Engineer: The target is a Halobacterial output domain-containing protein from Natronorubrum: MDHHDRLQNDTQVEIQTERQDPESIVETILRGLAALENVPVTELEPLYEQINPDALISFHRHAKDFDTSFTIEFAVDDYTIMLSQTDTVCIRDSRTA

The starting minibinder is: SSILEMPGARLTLDTENLSVEQARRLFEDFRDIFEFQPPEVLERAERRREELLREVDEEIRRRRGN

Co-folded model of the target and the binder:
């Protein structure tokens, strides 16, 4: 046991997830959102209703090909997502301080 | 760094050492990520993108000398 009630962790306000080959950066974001929501990816609201995921994959691929530094920060629902050239995705709940 | 913002989204991009074409490709990809924004947001972002591309082009020309 379990004590892991005492972990309560019940409200995670931020998660960092690293992209792992061969997944795309979109899959990395989905894993982070699913972990914050504590649900399977299949239960998440569709990300593509708010962003075009193919375009994000294209940006990420081109930025790596050009070896350039970048940060993209954007909101999805109540979350703020930040990604950079390091392949680390940070997701936090925008409503909590 | 070049910064392109819209409501709810921000790109910070280091354009040093990028060609104009490379910068254009990245700005176009960024625009396309948020293609579902209202038209007036997209128009404002497009004007800013064109401004940023002109700045990249001017910097390249300056490096070639006068």
């Amino acid at each position: 046991m379990d004590h892991h009630d005492r972990l309560q962790n019940d409200t995670q306000v931020e998660i960092q997830t690293e992209r792992q080959d061969p997944e795309s950066i979109v899959e990395t974001i989905l894993r982070g959102l699913a972990a914050l929501e504590n649900v399977p990816v299949t239960e998440l609201e569709p990300l593509y209703e708010q962003i075009n995921p193919d375009a994000l994959i294209s940006f990420h691929r081109h930025a790596k090909d050009f070896d350039t530094s970048f940060t993209i920060e954007f909101a999805v629902d109540d979350y703020t997502i930040m990604l950079s050239q390091t392949d680390t995705v940070c997701i936090r709940d925008s409503r909590t301080a | 760094s070049s910064i392109l913002e819209m409501p709810g989204a921000r790109l910070t991009l280091d354009t040093e050492n990028l060609s104009v074409e490379q910068a254009r490709r990245l700005f176009e990809d960024f625009r396309d990520i948020f293609e579902f924004q209202p038209p007036e947001v997209l128009e404002r972002a497009e004007r800013r993108r064109e401004e940023l591309l002109r700045e990249v082009d001017e910097e390249i020309r300056r490096r070639r000398g006068n």

Analyst: All structures and binding effects here come from computation, not experiment.

Engineer: What does L11->D + F34->L do, in the binder's second strand and a loop?

Analyst: It scores far below the starting design, which remains the parent. L11 lay against target F59, and F34 against target I51 and F74; now no reliable pose emerges. Adding charge and removing a ring probably suit these greasy surfaces poorly.

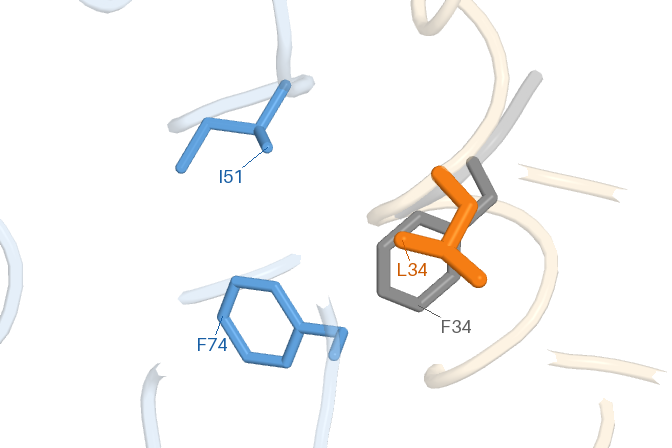
F34->L beside target I51 and F74, with the old side chain gray, the new orange and target residues blue. These views use one predicted model apiece and draw its polar contacts as dashes; the discussion ignores those that don't recur across predictions.

Engineer: And E59->S + I60->V, in the binder's second helix?

Analyst: This is predicted to boost binding and becomes the parent. Neither position keeps contact with the target before or after, so contacts don't explain the gain.

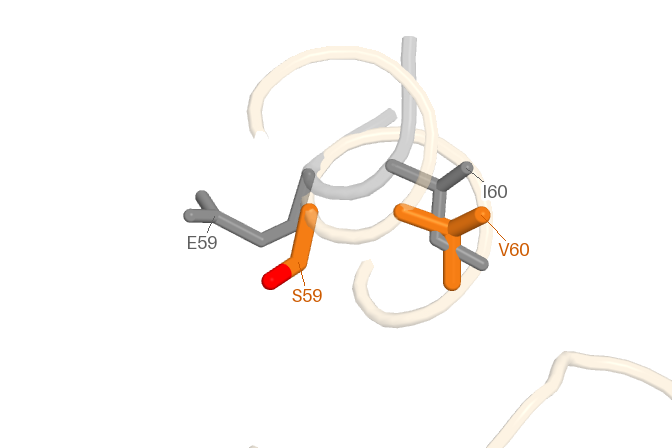
E59->S + I60->V, with no target residue near enough to draw.

Engineer: What about L26->M + D29->F, in the binder's first helix?

Analyst: It scores level with the parent, which stays. Methionine covers target F59, H62, A63 and F66 as leucine did. Phenylalanine trades the hydrogen bond to target H62 for packing against it, perhaps an even exchange.

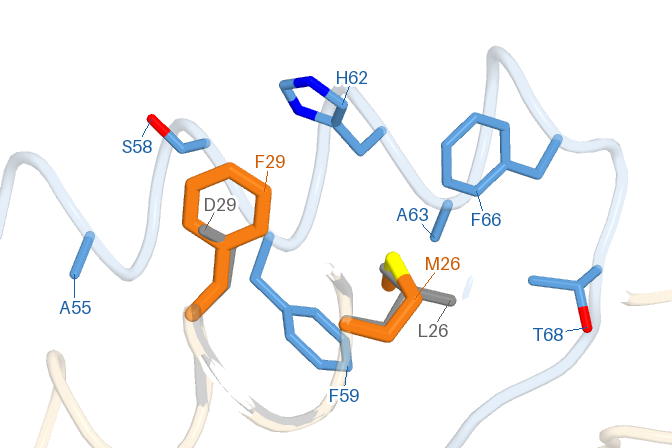
L26->M + D29->F among target S58, F59, H62, A63 and F66.

Engineer: Next, R25->N + E35->Y, in that helix and the following loop?

Analyst: The pair is predicted to diminish binding. Shorter asparagine only grazes target H62 and F66, where arginine rested. Tyrosine still meets target N52 but lacks glutamate's hydrogen bond, and binder F36 leaves target I51. Either mutation could be responsible.

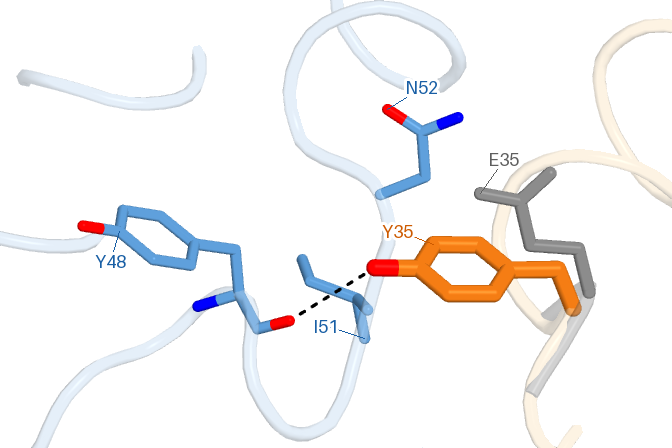
E35->Y near target Y48, I51 and N52.

Engineer: How does Q22->R + F34->Y fare, in the same helix and loop?

Analyst: It scores far below the parent. Arginine keeps glutamine's contact with target F66. Tyrosine stays against target I51 and F74 and adds a hydrogen bond to target A75's backbone, but binder F36 again leaves I51. A hydroxyl may fit this nonpolar patch badly despite that bond.

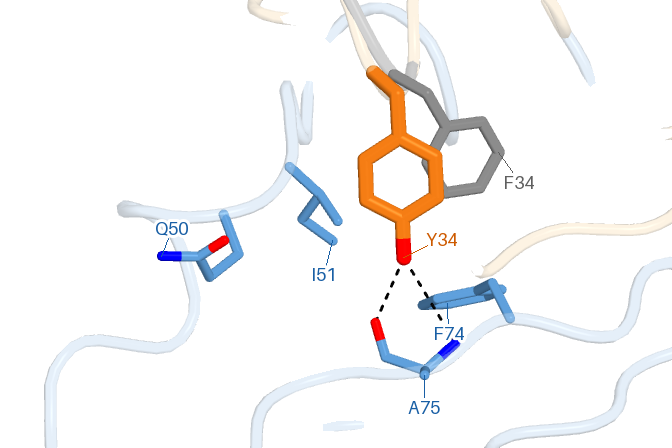
F34->Y with target Q50, I51, F74 and A75.

Engineer: And R10->V + D29->N, in the second strand and first helix?

Analyst: This variant scores below the parent. Valine retains the backbone pairing with target E73, and asparagine the hydrogen bond to target H62, so contacts offer no explanation. Both mutations remove a charge, which might matter.

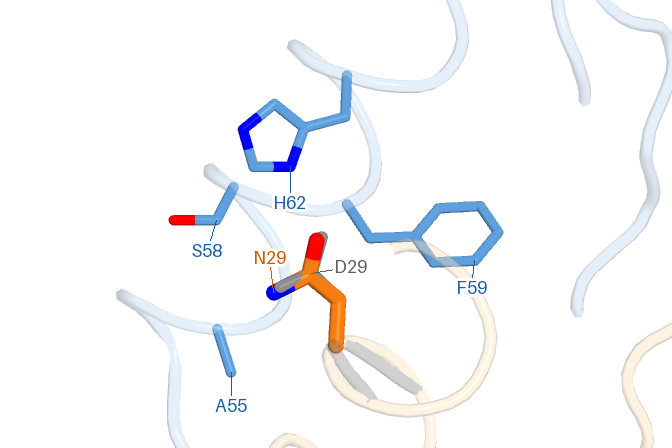
D29->N near target A55, S58, F59 and H62.

Engineer: What happens with L13->M + Q22->R, also in that strand and helix?

Analyst: Predicted binding holds steady, and the parent stays. Methionine settles against target T68 and F70, which leucine only brushed, though binder D14 loses its hydrogen bond to T68. R22 still meets target F66. Its tolerance here suggests F34->Y drove the earlier large drop.

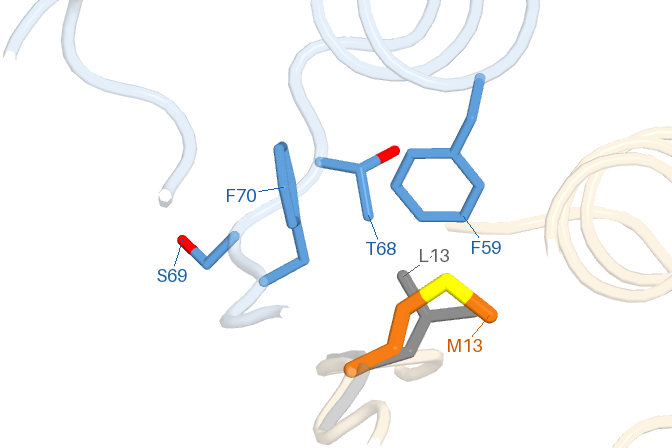
L13->M beside target F59, T68, S69 and F70.

Engineer: Then R10->I + E35->V, in the strand and loop?

Analyst: It is predicted to diminish binding. The backbone pairing with target E73 survives, while V35 touches target N52 without a hydrogen bond. Both variants replacing R10 score lower, so its positive charge may complement acidic E73, though neither isolates it.

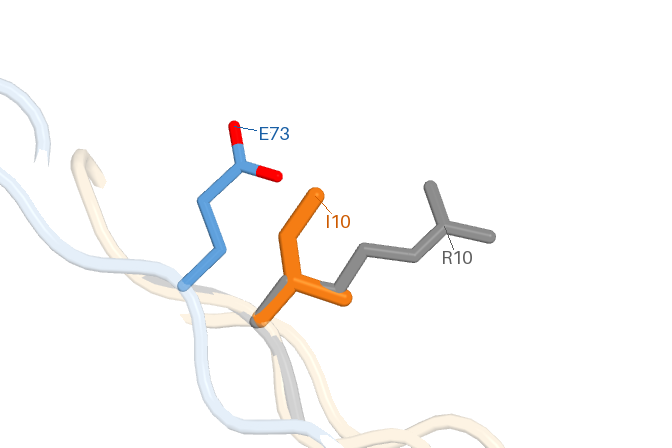
R10->I next to target E73.

Engineer: What of D14->E + L26->R, just past the strand and in the first helix?

Analyst: That scores below the parent. E14 keeps the backbone pairing with target S69 but loses the bond to target T68. R26 bonds to target H62's backbone yet gives up leucine's contacts with target A63 and F66. That hydrophobic surface probably prefers an uncharged partner.

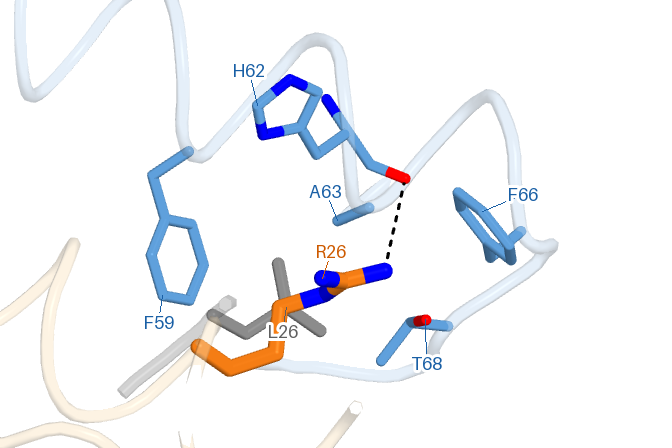
L26->R among target F59, H62, A63, F66 and T68.

Engineer: And I33->R + F36->V, at the first helix's end and in the loop beyond?

Analyst: The pair is predicted to diminish binding sharply. Arginine retains target L56 and the backbone bond to target N52, but loses isoleucine's hold on target I51 and A55. Valine abandons the ring's contacts with target E49, Q50 and I51, and the pose shifts. These hydrophobic side chains likely anchor this end.

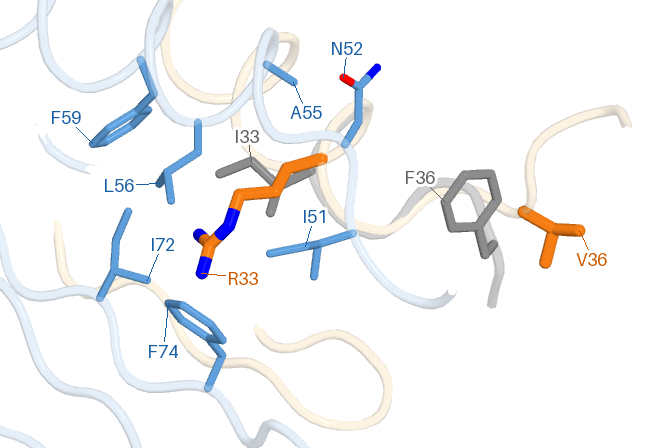
I33->R + F36->V near target I51, N52, A55 and L56.

Engineer: How about Q22->W + E35->Y, in the helix and loop?

Analyst: It scores below the parent. Tryptophan meets target F66 as glutamine did, while tyrosine this time loses steady contact with target N52. Both E35->Y variants fall, hinting that a bulky ring suits this spot poorly.

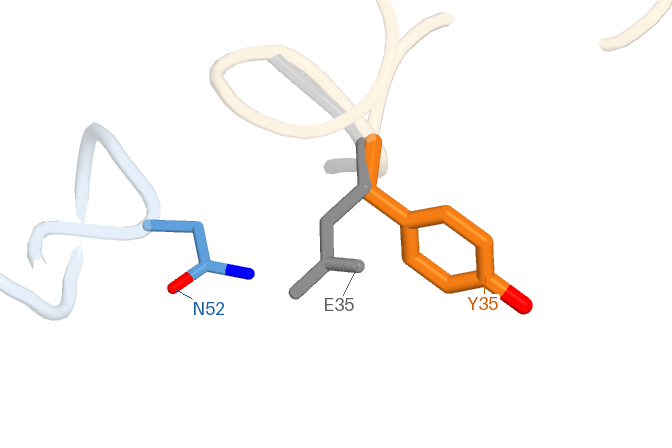
E35->Y beside target N52.

Engineer: Next is A23->I + S59->E, one in each binder helix.

Analyst: Together they are predicted to diminish binding. Neither position holds the target before or after, so the cause is unclear. Restoring E59 partly undoes the earlier successful pair, which may contribute.

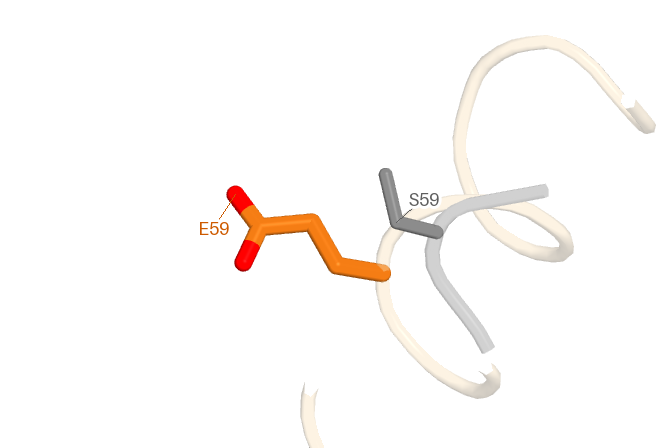
S59->E, with the old binder laid onto the new pose and no target residue near enough to draw.

Engineer: What does L13->G + D32->E do, in the strand and first helix?

Analyst: It scores far below the parent. Position 32 skims target N52 and A55 either way. L13 only brushed target T68, S69 and F70, but in this variant binder D14 loses its bond to T68 and binder F30 leaves target F59. Flexible glycine may loosen the strand and its surroundings.

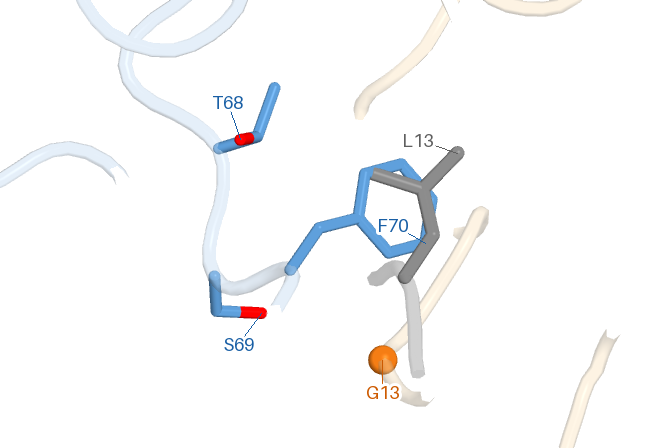
L13->G near target T68, S69 and F70.

Engineer: And G8->F + L26->M, just before the strand and in the helix?

Analyst: A large drop in binding is predicted. F8 keeps the backbone bond to target A75, and M26 keeps leucine's contacts while adding target T68, so contacts don't account for it. Since L26->M was tolerated earlier, suspicion falls on G8->F; the loop may need glycine's backbone freedom.

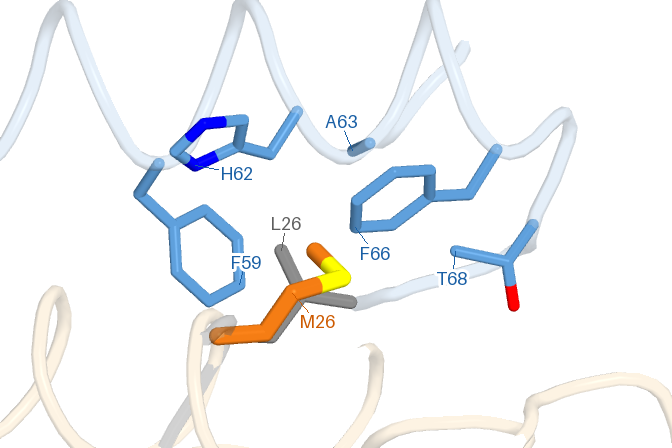
L26->M among target F59, H62, A63, F66 and T68.

Engineer: What about D29->E + V41->A, in the first and second helices?

Analyst: It scores about even with the parent, which stays. The longer glutamate keeps the hydrogen bond to target H62 and now also lies against it. Position 41 has no lasting target contact either way.

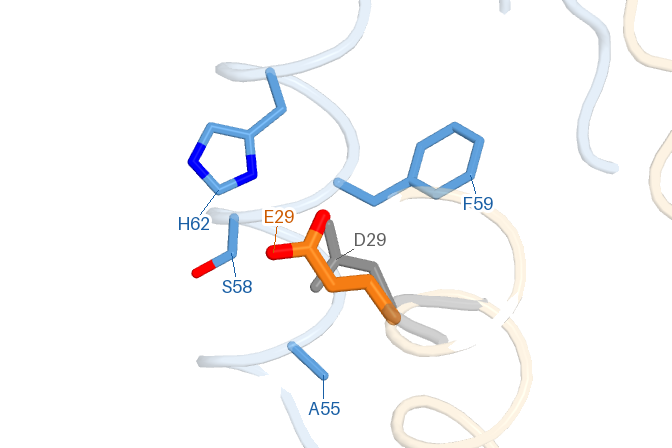
D29->E near target A55, S58, F59 and H62.

Engineer: Then D14->V + E35->P, both in binder loops?

Analyst: Predicted binding is essentially unchanged, so the parent remains. V14 still pairs with target S69 and P35 touches target N52, but the hydrogen bonds to target T68 and N52 go, as does binder F36's contact with target I51. Those losses alone therefore seem insufficient to explain earlier drops.

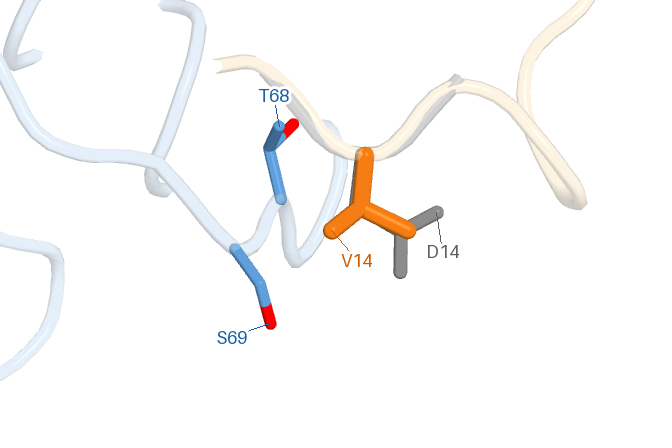
D14->V beside target T68 and S69.

Engineer: How does E58->V + R64->A fare, in the binder's second helix?

Analyst: It scores above the parent and replaces it. Neither position engages the target before or after. Binder L18 gains target F66, but it did so in losing variants too, leaving the improvement unexplained.

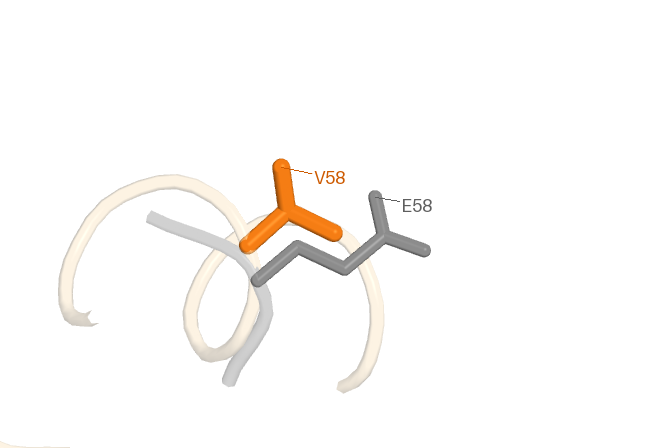
E58->V, with no target residue near enough to draw.

Engineer: And E16->G + D29->E, in a loop and the first helix?

Analyst: This is predicted to diminish binding. E29 lies against target H62 and keeps that hydrogen bond, but loses the one this parent's aspartate makes to target S58. Position 16 makes no steady target contact, though glycine could loosen its loop.

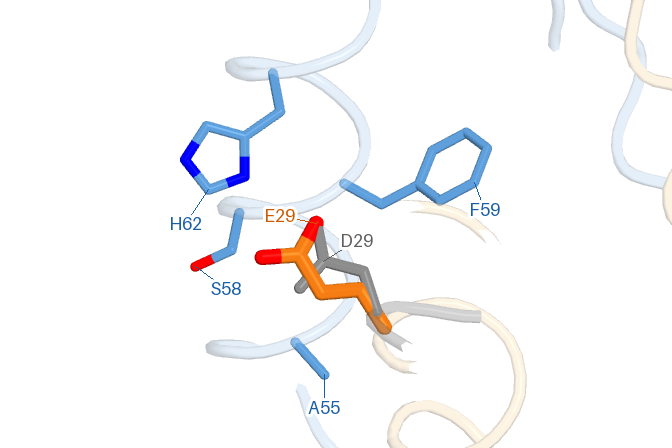
D29->E with target A55, S58, F59 and H62.

Engineer: What about D29->E + R49->I, in the first and second helices?

Analyst: It is predicted to boost binding and becomes the parent. E29 makes the same trade at target S58 and H62, position 49 stays off the target, and binder A9 gains target F74. D29->E has accompanied level, lower and higher scores, so its partner mutations probably matter.

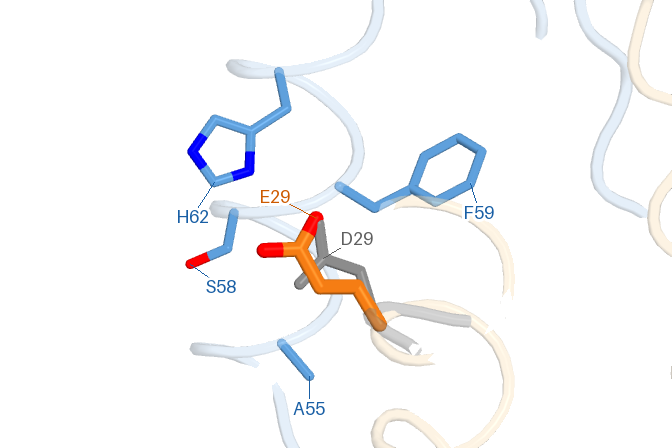
D29->E alongside target A55, S58, F59 and H62.

Engineer: Which design is best overall?

Analyst: That last one, carrying D29->E + R49->I + E58->V + E59->S + I60->V + R64->A. It scores far above the start, with a confidently predicted interface: SSILEMPGARLTLDTENLSVEQARRLFEEFRDIFEFQPPEVLERAERRIEELLREVDVSVRRRAGN

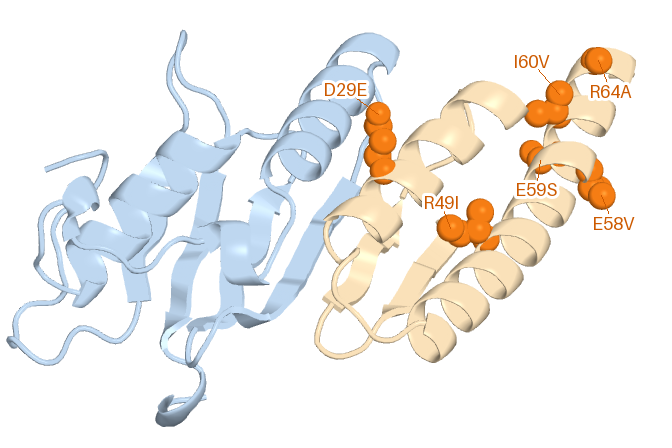
The final complex, target pale blue and binder pale orange, with side chains that differ from the start as orange spheres.

Engineer: So what does this target want from a binder?

Analyst: The predictions favor backbone pairing from binder G8, R10, T12 and D14 to target A75, E73, T71 and S69, preferably keeping G8, R10 and a substantial side chain at 13. They favor hydrophobic binder residues over the target's greasy face: L11 and F30 on F59, leucine or methionine at 26 against F59, A63 and F66, and I33, F34 and F36 around I51. Binder position 29, facing target H62, accepts an acid or phenylalanine.

Avoid charge at binder positions 11, 26 and 33, shrinking F34 or F36, and tyrosine at 34 or 35, remembering that these were all tested in pairs. Every gain replaced charged residues in the binder's second helix, away from the interface, so that helix deserves attention even though contacts don't show why.